# Substitutions in a minibinder against a ribosomal subunit interface protein

The starting design was a 93-residue helical minibinder against a ribosomal subunit interface protein from Pseudomonadota, or possibly one domain of it.

Target: MQVQLNTDKSIVGSPGLQQHVQQLLEHELKHLAKEITRIEVHLNDESSSRSGADDKRCLLEARVAKMQPFSAEHRASSIDLAINGAAEQLSRAVKSALEKTDTAAKRAVSIKHMDHGQAPE

Starting binder: LVEALVEIFKNLADNDEAARAFARFIEERIPDDIFDELMDYFIREIPLEGSFKISLQFLRNWIKEETDPRRRRRLRRDFLEVARERLRRLRRQ

Predicted complex (target, then binder):
């Protein structure tokens, strides 16, 4: 999957940071690597807002093959924890949508067979 | 020294106020070379898996290279927060 990293001015960009975020997301989302084609990552440091201990924010926007885009957001005390929390939320959302799609396809095939071969009820 | 600090940290991991006080103590009192030893010890001795290992190794390398004292303090805090979360998860097992 392709990862695009976007940081605000409060987060110092580094060549190592891009690779690090990609490695984290590849690890956390490895079970969905065939499904997710692209992730846009938005990292913010909200410490100047005096919002408290959870002042790092990660927003993930994922493009999933043949499905609607997904997004997930998490705030935490560190950038790494924010990324991991958002990735866990994204994983649950994509897995849930894939299961619903698979169930609907199986149900549609079953209904079609009933229309052709069986007198239901 | 670092062994004792890590043992104290293990005992504080579930207490938000104590953990914050510990982090402030580390920030204010522990020299850079001692904190470097603490990071190396933690990564070596605490069971780490998956994203915790990836994150702590990255943060350690960044902290050792960072020259801006303000950014280094922030990165040290981030290291301790990730380490704390790992310790909390180990206690739940």
């Amino acid at each position: 999957m392709q990862v695009q990293l976007n940081t605000d001015k409060s987060i110092v960009g580094s060549p190592g940071l891009q690779q690090h975020v990609q490695q984290l997301l590849e690890h956390e989302l490895k079970h969905l690597a065939k499904e997710i084609t692209r992730i846009e990552v938005h990292l913010n440091d909200e410490s100047s807002s005096r919002s408290g201990a959870d002042d790092k924010r990660c927003l993930l926007e994922a493009r999933v093959a043949k499905m609607q885009p997904f997004s997930a957001e998490h705030r935490a005390s560190s950038i790494d924890l924010a990324i991991n929390g958002a990735a866990e939320q994204l994983s649950r959302a994509v897995k849930s949508a894939l299961e619903k799609t698979d169930t609907a396809a199986k149900r549609a095939v079953s209904i079609k067979h009933m229309d052709h071969g069986q007198a239901p009820e | 020294l670092v062994e004792a600090l890590v043992e104290i940290f293990k005992n504080l991991a579930d207490n938000d106020e104590a953990a914050r006080a510990f982090a402030r103590f580390i920030e204010e009192r522990i020299p850079d070379d001692i904190f470097d030893e603490l990071m190396d010890y933690f990564i070596r001795e605490i069971p780490l898996e998956g994203s915790f290992k990836i994150s702590l190794q990255f943060l350690r390398n960044w902290i050792k290279e960072e020259t801006d004292p303000r950014r280094r303090r922030r990165l040290r805090r981030d290291f301790l927060e990730v380490a704390r979360e790992r310790l909390r998860r180990l206690r739940r097992q």

All structures and binding effects here were computed, not measured.

The binder sat on its fourth and fifth helices. From helix 4, I54 packed against target Q23, L24 and H27, and F58 against G16, L17 and H20. Binder S51 hydrogen-bonded to target E28 and N84, and S55 to D80. From helix 5, V82 and E85 covered target L81, E81 hydrogen-bonded to S77, and R89 formed a salt bridge with E88. Binder R71 and D78 rested on target V12 and S78, respectively.

## Step 1

The predicted interaction of the L12->I + F58->Y + D78->E variant gained strength over the starting design. Y58 kept the ring against target H20 and traded packing on G16 and L17 for a hydrogen bond to the P15 backbone. E78 still lay on target S78, though near the like-charged D80. Binder W62 picked up target P15, R71 left V12, and position 12 stayed off the interface. The new hydrogen bond may have helped, but was not tested alone. All three substitutions were carried forward.

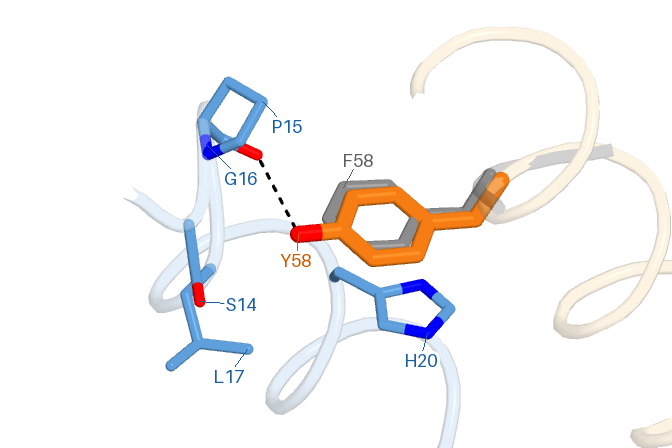
F58->Y beside target P15, L17 and H20, with the old side chain gray, the new one orange and target residues blue. Each close-up shows one of several predicted models, with close polar atoms joined by dashes; the description keeps to bonds found in a majority of the models.

## Step 2

The binder bearing Q57->P + W62->R was predicted to stick better than the running best. Position 57 in helix 4 had no steady contact either way. W62 had packed on target S14 and P15, whereas R62 found no lasting partner here, and binder Y58 lost its bond to P15. These losses do not explain the gain. Both substitutions were kept.

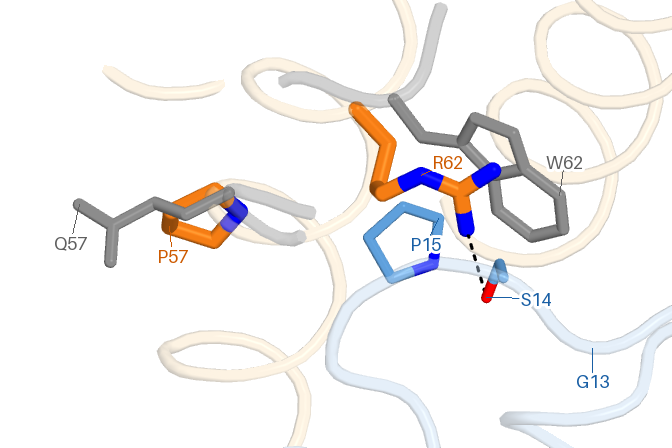
W62->R and Q57->P with target G13, S14 and P15.

## Step 3

F9->L + K64->R brought a predicted affinity gain. Neither position, in helices 1 and 4, steadily touched the target before or after, so any effect was presumably indirect. This became the running best, and in its model Y58 hydrogen-bonded to target S14, with R62 packed against the same serine.

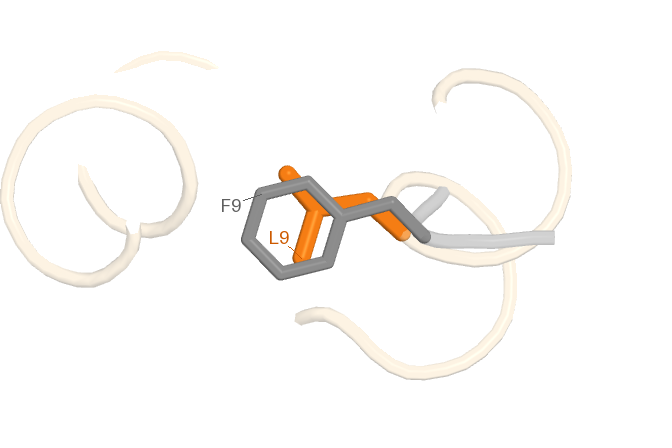
F9->L, with no target residue close enough to draw.

## Step 4

Put simply, Y58->L + E65->V + E78->D made the modelled binder stick far less tightly. No reliable pose emerged. Leucine offered neither the ring that had lain on target H20 nor the hydroxyl for S14. Since E65 had no steady contact and the starting design had docked with D78, Y58->L was the likeliest cause. The variant was dropped.

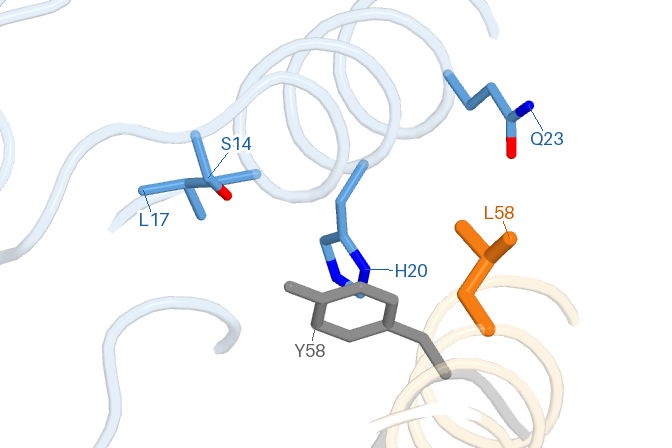
Y58->L with target S14, L17, H20 and Q23.

## Step 5

The computed interaction of the A18->R + I30->G + D33->S variant lost strength against the running best. These positions, spanning helix 2, a loop and helix 3, lay off the interface throughout. Yet binder V82 lost target L81, and R89 its salt bridge with E88. A change in the scaffold may have shifted helix 5. None was kept.

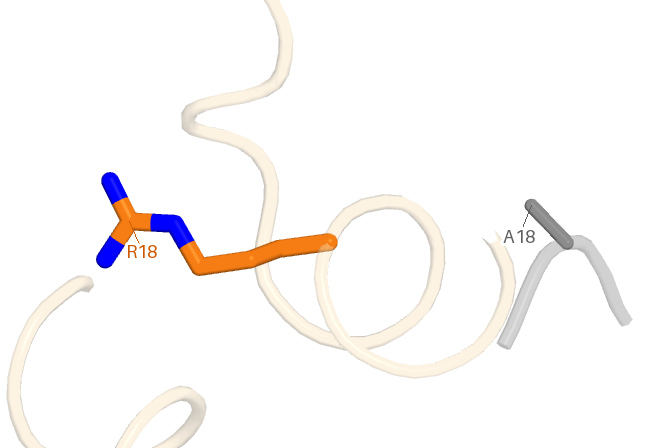
A18->R, with the old binder laid onto the new pose and no target residue near enough to draw.

## Step 6

The binder bearing R62->E + E78->R + E81->M was expected to stick far worse than the running best. R78 turned a like-charge approach to target D80 into a salt bridge, and several packing contacts appeared. However, binder S55 lost its hold on D80, E62 left target S14, and M81 packed on S77 and S78 without the former hydrogen bond. The salt bridge apparently could not repay those losses, and the variant was set aside.

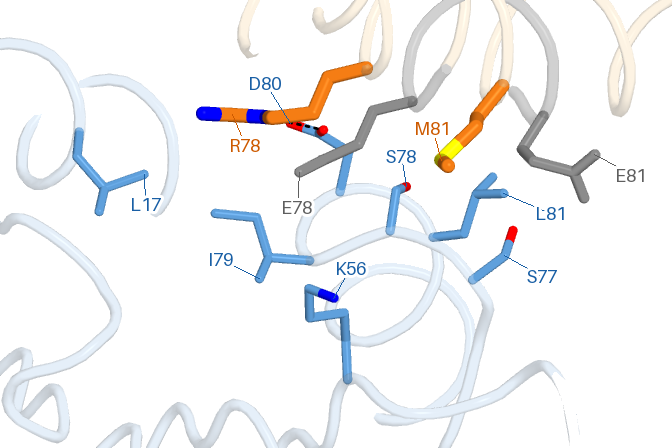
E78->R and E81->M with target S77, S78, I79 and D80.

## Step 7

S55->T + V82->L gave a large predicted affinity loss. The binder could not be placed with confidence. S55 had fitted against target D80 and V82 against L81. Both replacements preserved the chemistry but added bulk, suggesting that at least one site had little room to spare. Neither was retained.

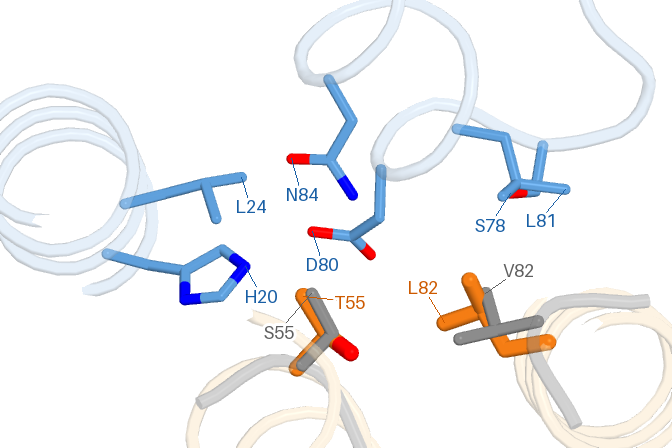
S55->T and V82->L with target H20, D80, L81 and N84.

## Step 8

I54->Q + Y58->N + E85->A made the binder stick far less tightly in the prediction. The docking became uncertain. Polar amides replaced the side chains covering target L24, H20 and their neighbours, while alanine shortened one resting on L81. Lost nonpolar packing was a plausible cause, and the running best stood.

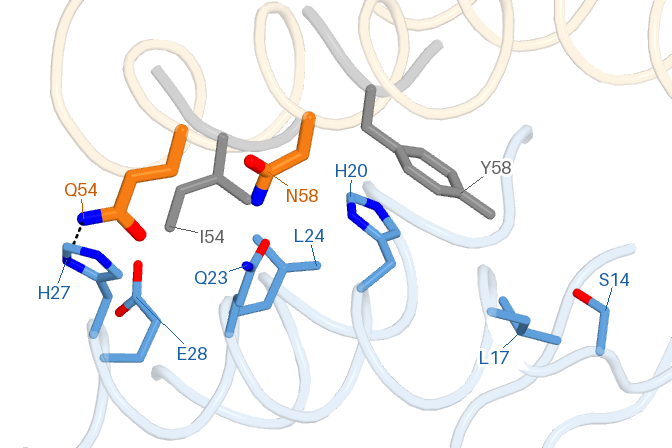
I54->Q and Y58->N with target H20, Q23, L24 and H27.

## Step 9

The modelled interaction of the E28->R + D36->N variant roughly kept the strength of the running best. These binder positions, in helices 2 and 3, had no steady target contact in either form, which may be why the charge shift mattered little. They were not carried forward.

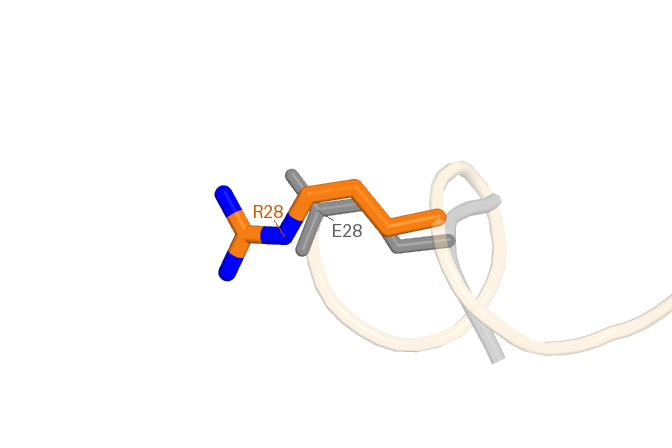
Binder substitution E28->R, with no target residue within drawing range.

## Step 10

The binder bearing I54->S + S55->D + E81->V was predicted to stick far worse than the running best. It found no convincing pose. Serine removed most of the bulk over target L24, aspartate would have faced the like-charged D80, and valine could not hydrogen-bond to S77. Any of these could have contributed, and all were discarded.

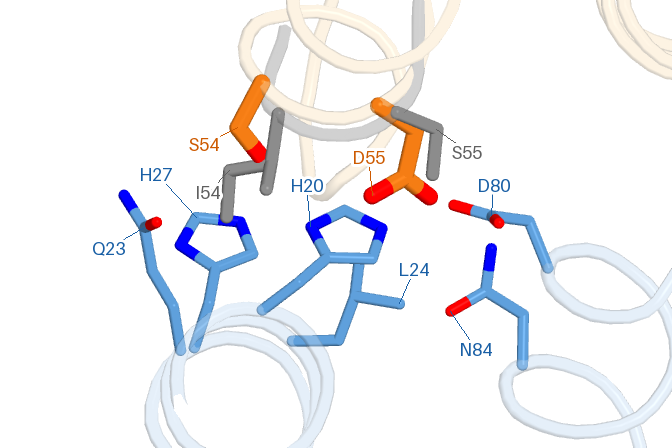
S55->D and I54->S, laid onto the earlier design's pose, with target L24, H27 and D80.

## Step 11

E78->I + E81->R produced a large loss in computed affinity. The binder's position was unresolved. The two glutamates had hydrogen-bonded to the target's I79 backbone and to S77, respectively. Isoleucine has no polar group and arginine donates rather than accepts hydrogen bonds, so both links were probably compromised. The pair was dropped.

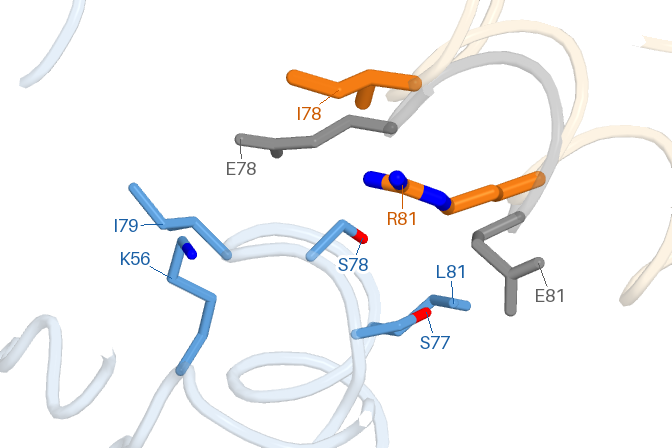
E78->I and E81->R with target K56, S77, S78 and I79.

## Step 12

E78->F + E81->R made the modelled binder stick far less tightly than the running best. Again there was no dependable pose. The shared R81 was a suspect, perhaps repelled by the nearby target K56, although a bulky hydrophobe at 78 might also have suited this polar loop poorly. Neither was adopted.

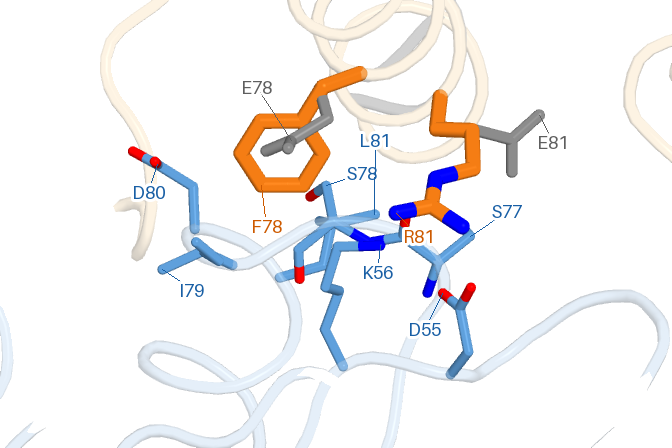
E78->F and E81->R, laid onto the earlier design's pose, with target K56, S77, S78 and D80.

## Step 13

The predicted interaction of the Y58->N + E85->D variant lost much strength against the running best. No trustworthy complex formed. Asparagine lacked the ring for target H20, and aspartate kept the charge at 85 but offered less chain to lay over L81. As in step 8, both positions had shrunk together, leaving their effects inseparable. The running best stayed.

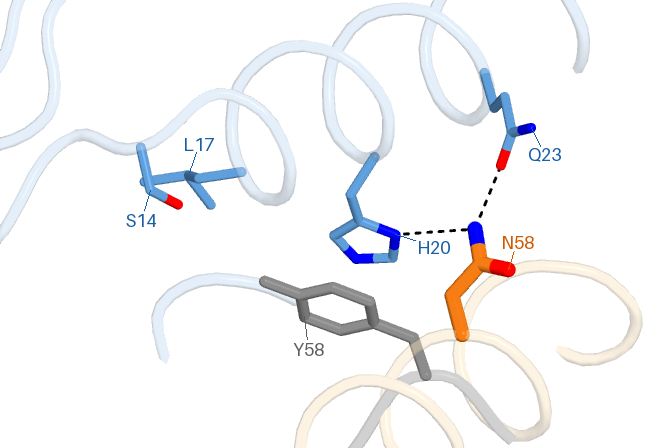
Y58->N with target S14, L17, H20 and Q23.

## Step 14

The binder bearing S51->T + E78->A was expected to stick about as well as the running best. T51 kept the hydrogen bond to target N84 and added packing on L24, H27 and N84. A78 only grazed target S78, giving up the I79 backbone bond but also the like charge beside D80. Gains and losses may have cancelled, or both may have been small. The variant was not taken up.

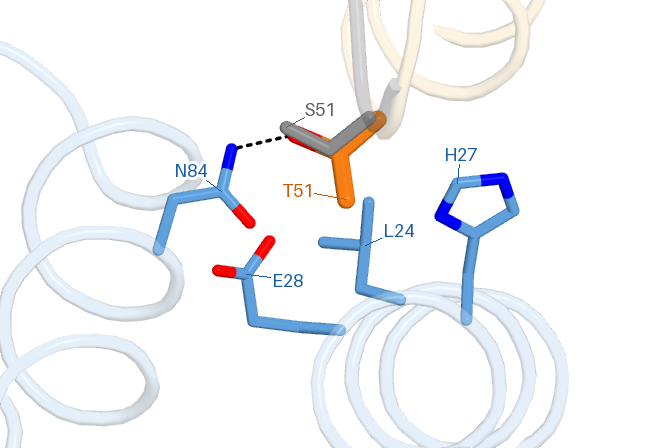
S51->T with target L24, H27, E28 and N84.

## Step 15

I54->L + Y58->H led to a large predicted affinity loss. L54 still met target Q23, L24 and H27, and H58 still packed on H20 but lost the bond to S14. Binder E78 gained packing on target I79. Such modest changes hardly explained the drop, though leucine's shape or the smaller, more polar ring may have fitted less well. Both were rejected.

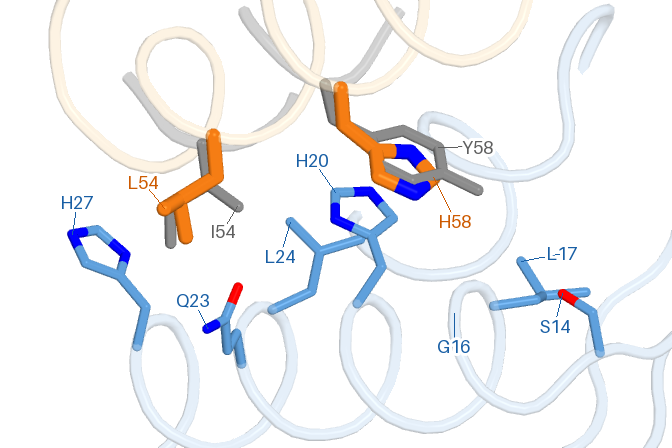
I54->L and Y58->H with target S14, H20, Q23, L24 and H27.

## Step 16

Put simply, S51->Y + R62->F made the binder stick far less tightly in the computation. Its placement was no longer credible. S51 had hydrogen-bonded to target N84, and R62 had rested on S14. Since earlier designs had docked with tryptophan at 62, crowding by tyrosine at 51 seemed the likelier cause. Neither was kept.

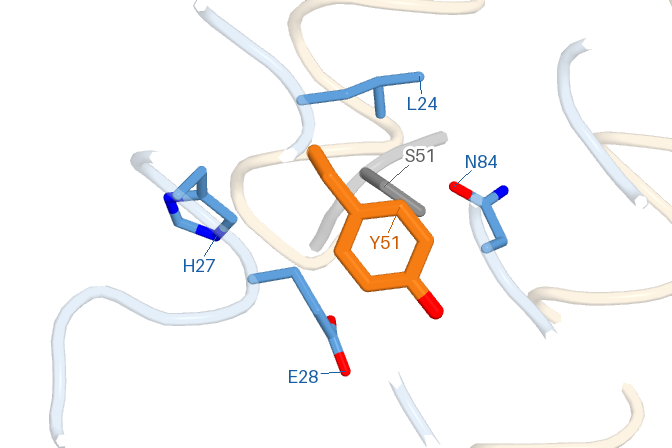
S51->Y with target L24, H27, E28 and N84.

## The best design and what the target wants

The best design came from step 3 and carried F9->L + L12->I + Q57->P + F58->Y + W62->R + K64->R + D78->E. It had a confidently modelled interface and was predicted to bind far better than the start.

Final binder: LVEALVEILKNIADNDEAARAFARFIEERIPDDIFDELMDYFIREIPLEGSFKISLPYLRNRIREETDPRRRRRLRREFLEVARERLRRLRRQ

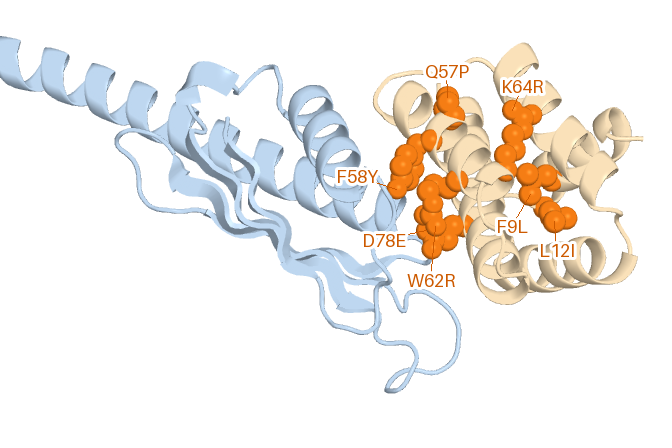
The final complex, with the target pale blue, the binder pale orange and side chains that differ from the start as orange spheres.

Every step combined substitutions, so preferences at single positions are inferences. On helix 4, the predictions favor isoleucine at 54 against target Q23, L24 and H27, and a large aromatic at 58, probably tyrosine, for H20 and S14. They favor small hydroxyl side chains nearby: serine or threonine at 51 for target N84, and serine at 55 for D80. Arginine at 62 can rest on target S14.

On helix 5, they favor V82 and E85 over target L81, glutamate at 81 for S77, and R89 opposite E88. Position 78 appears more forgiving, accepting glutamate or, alongside T51, alanine.

The predictions argue against a bulky ring at 51, added bulk at 55 and 82 together, polar replacements at 54, smaller residues at 58 and loss of the acid at 81. Neither a new salt bridge nor a conservative-looking substitution ensured better predicted binding.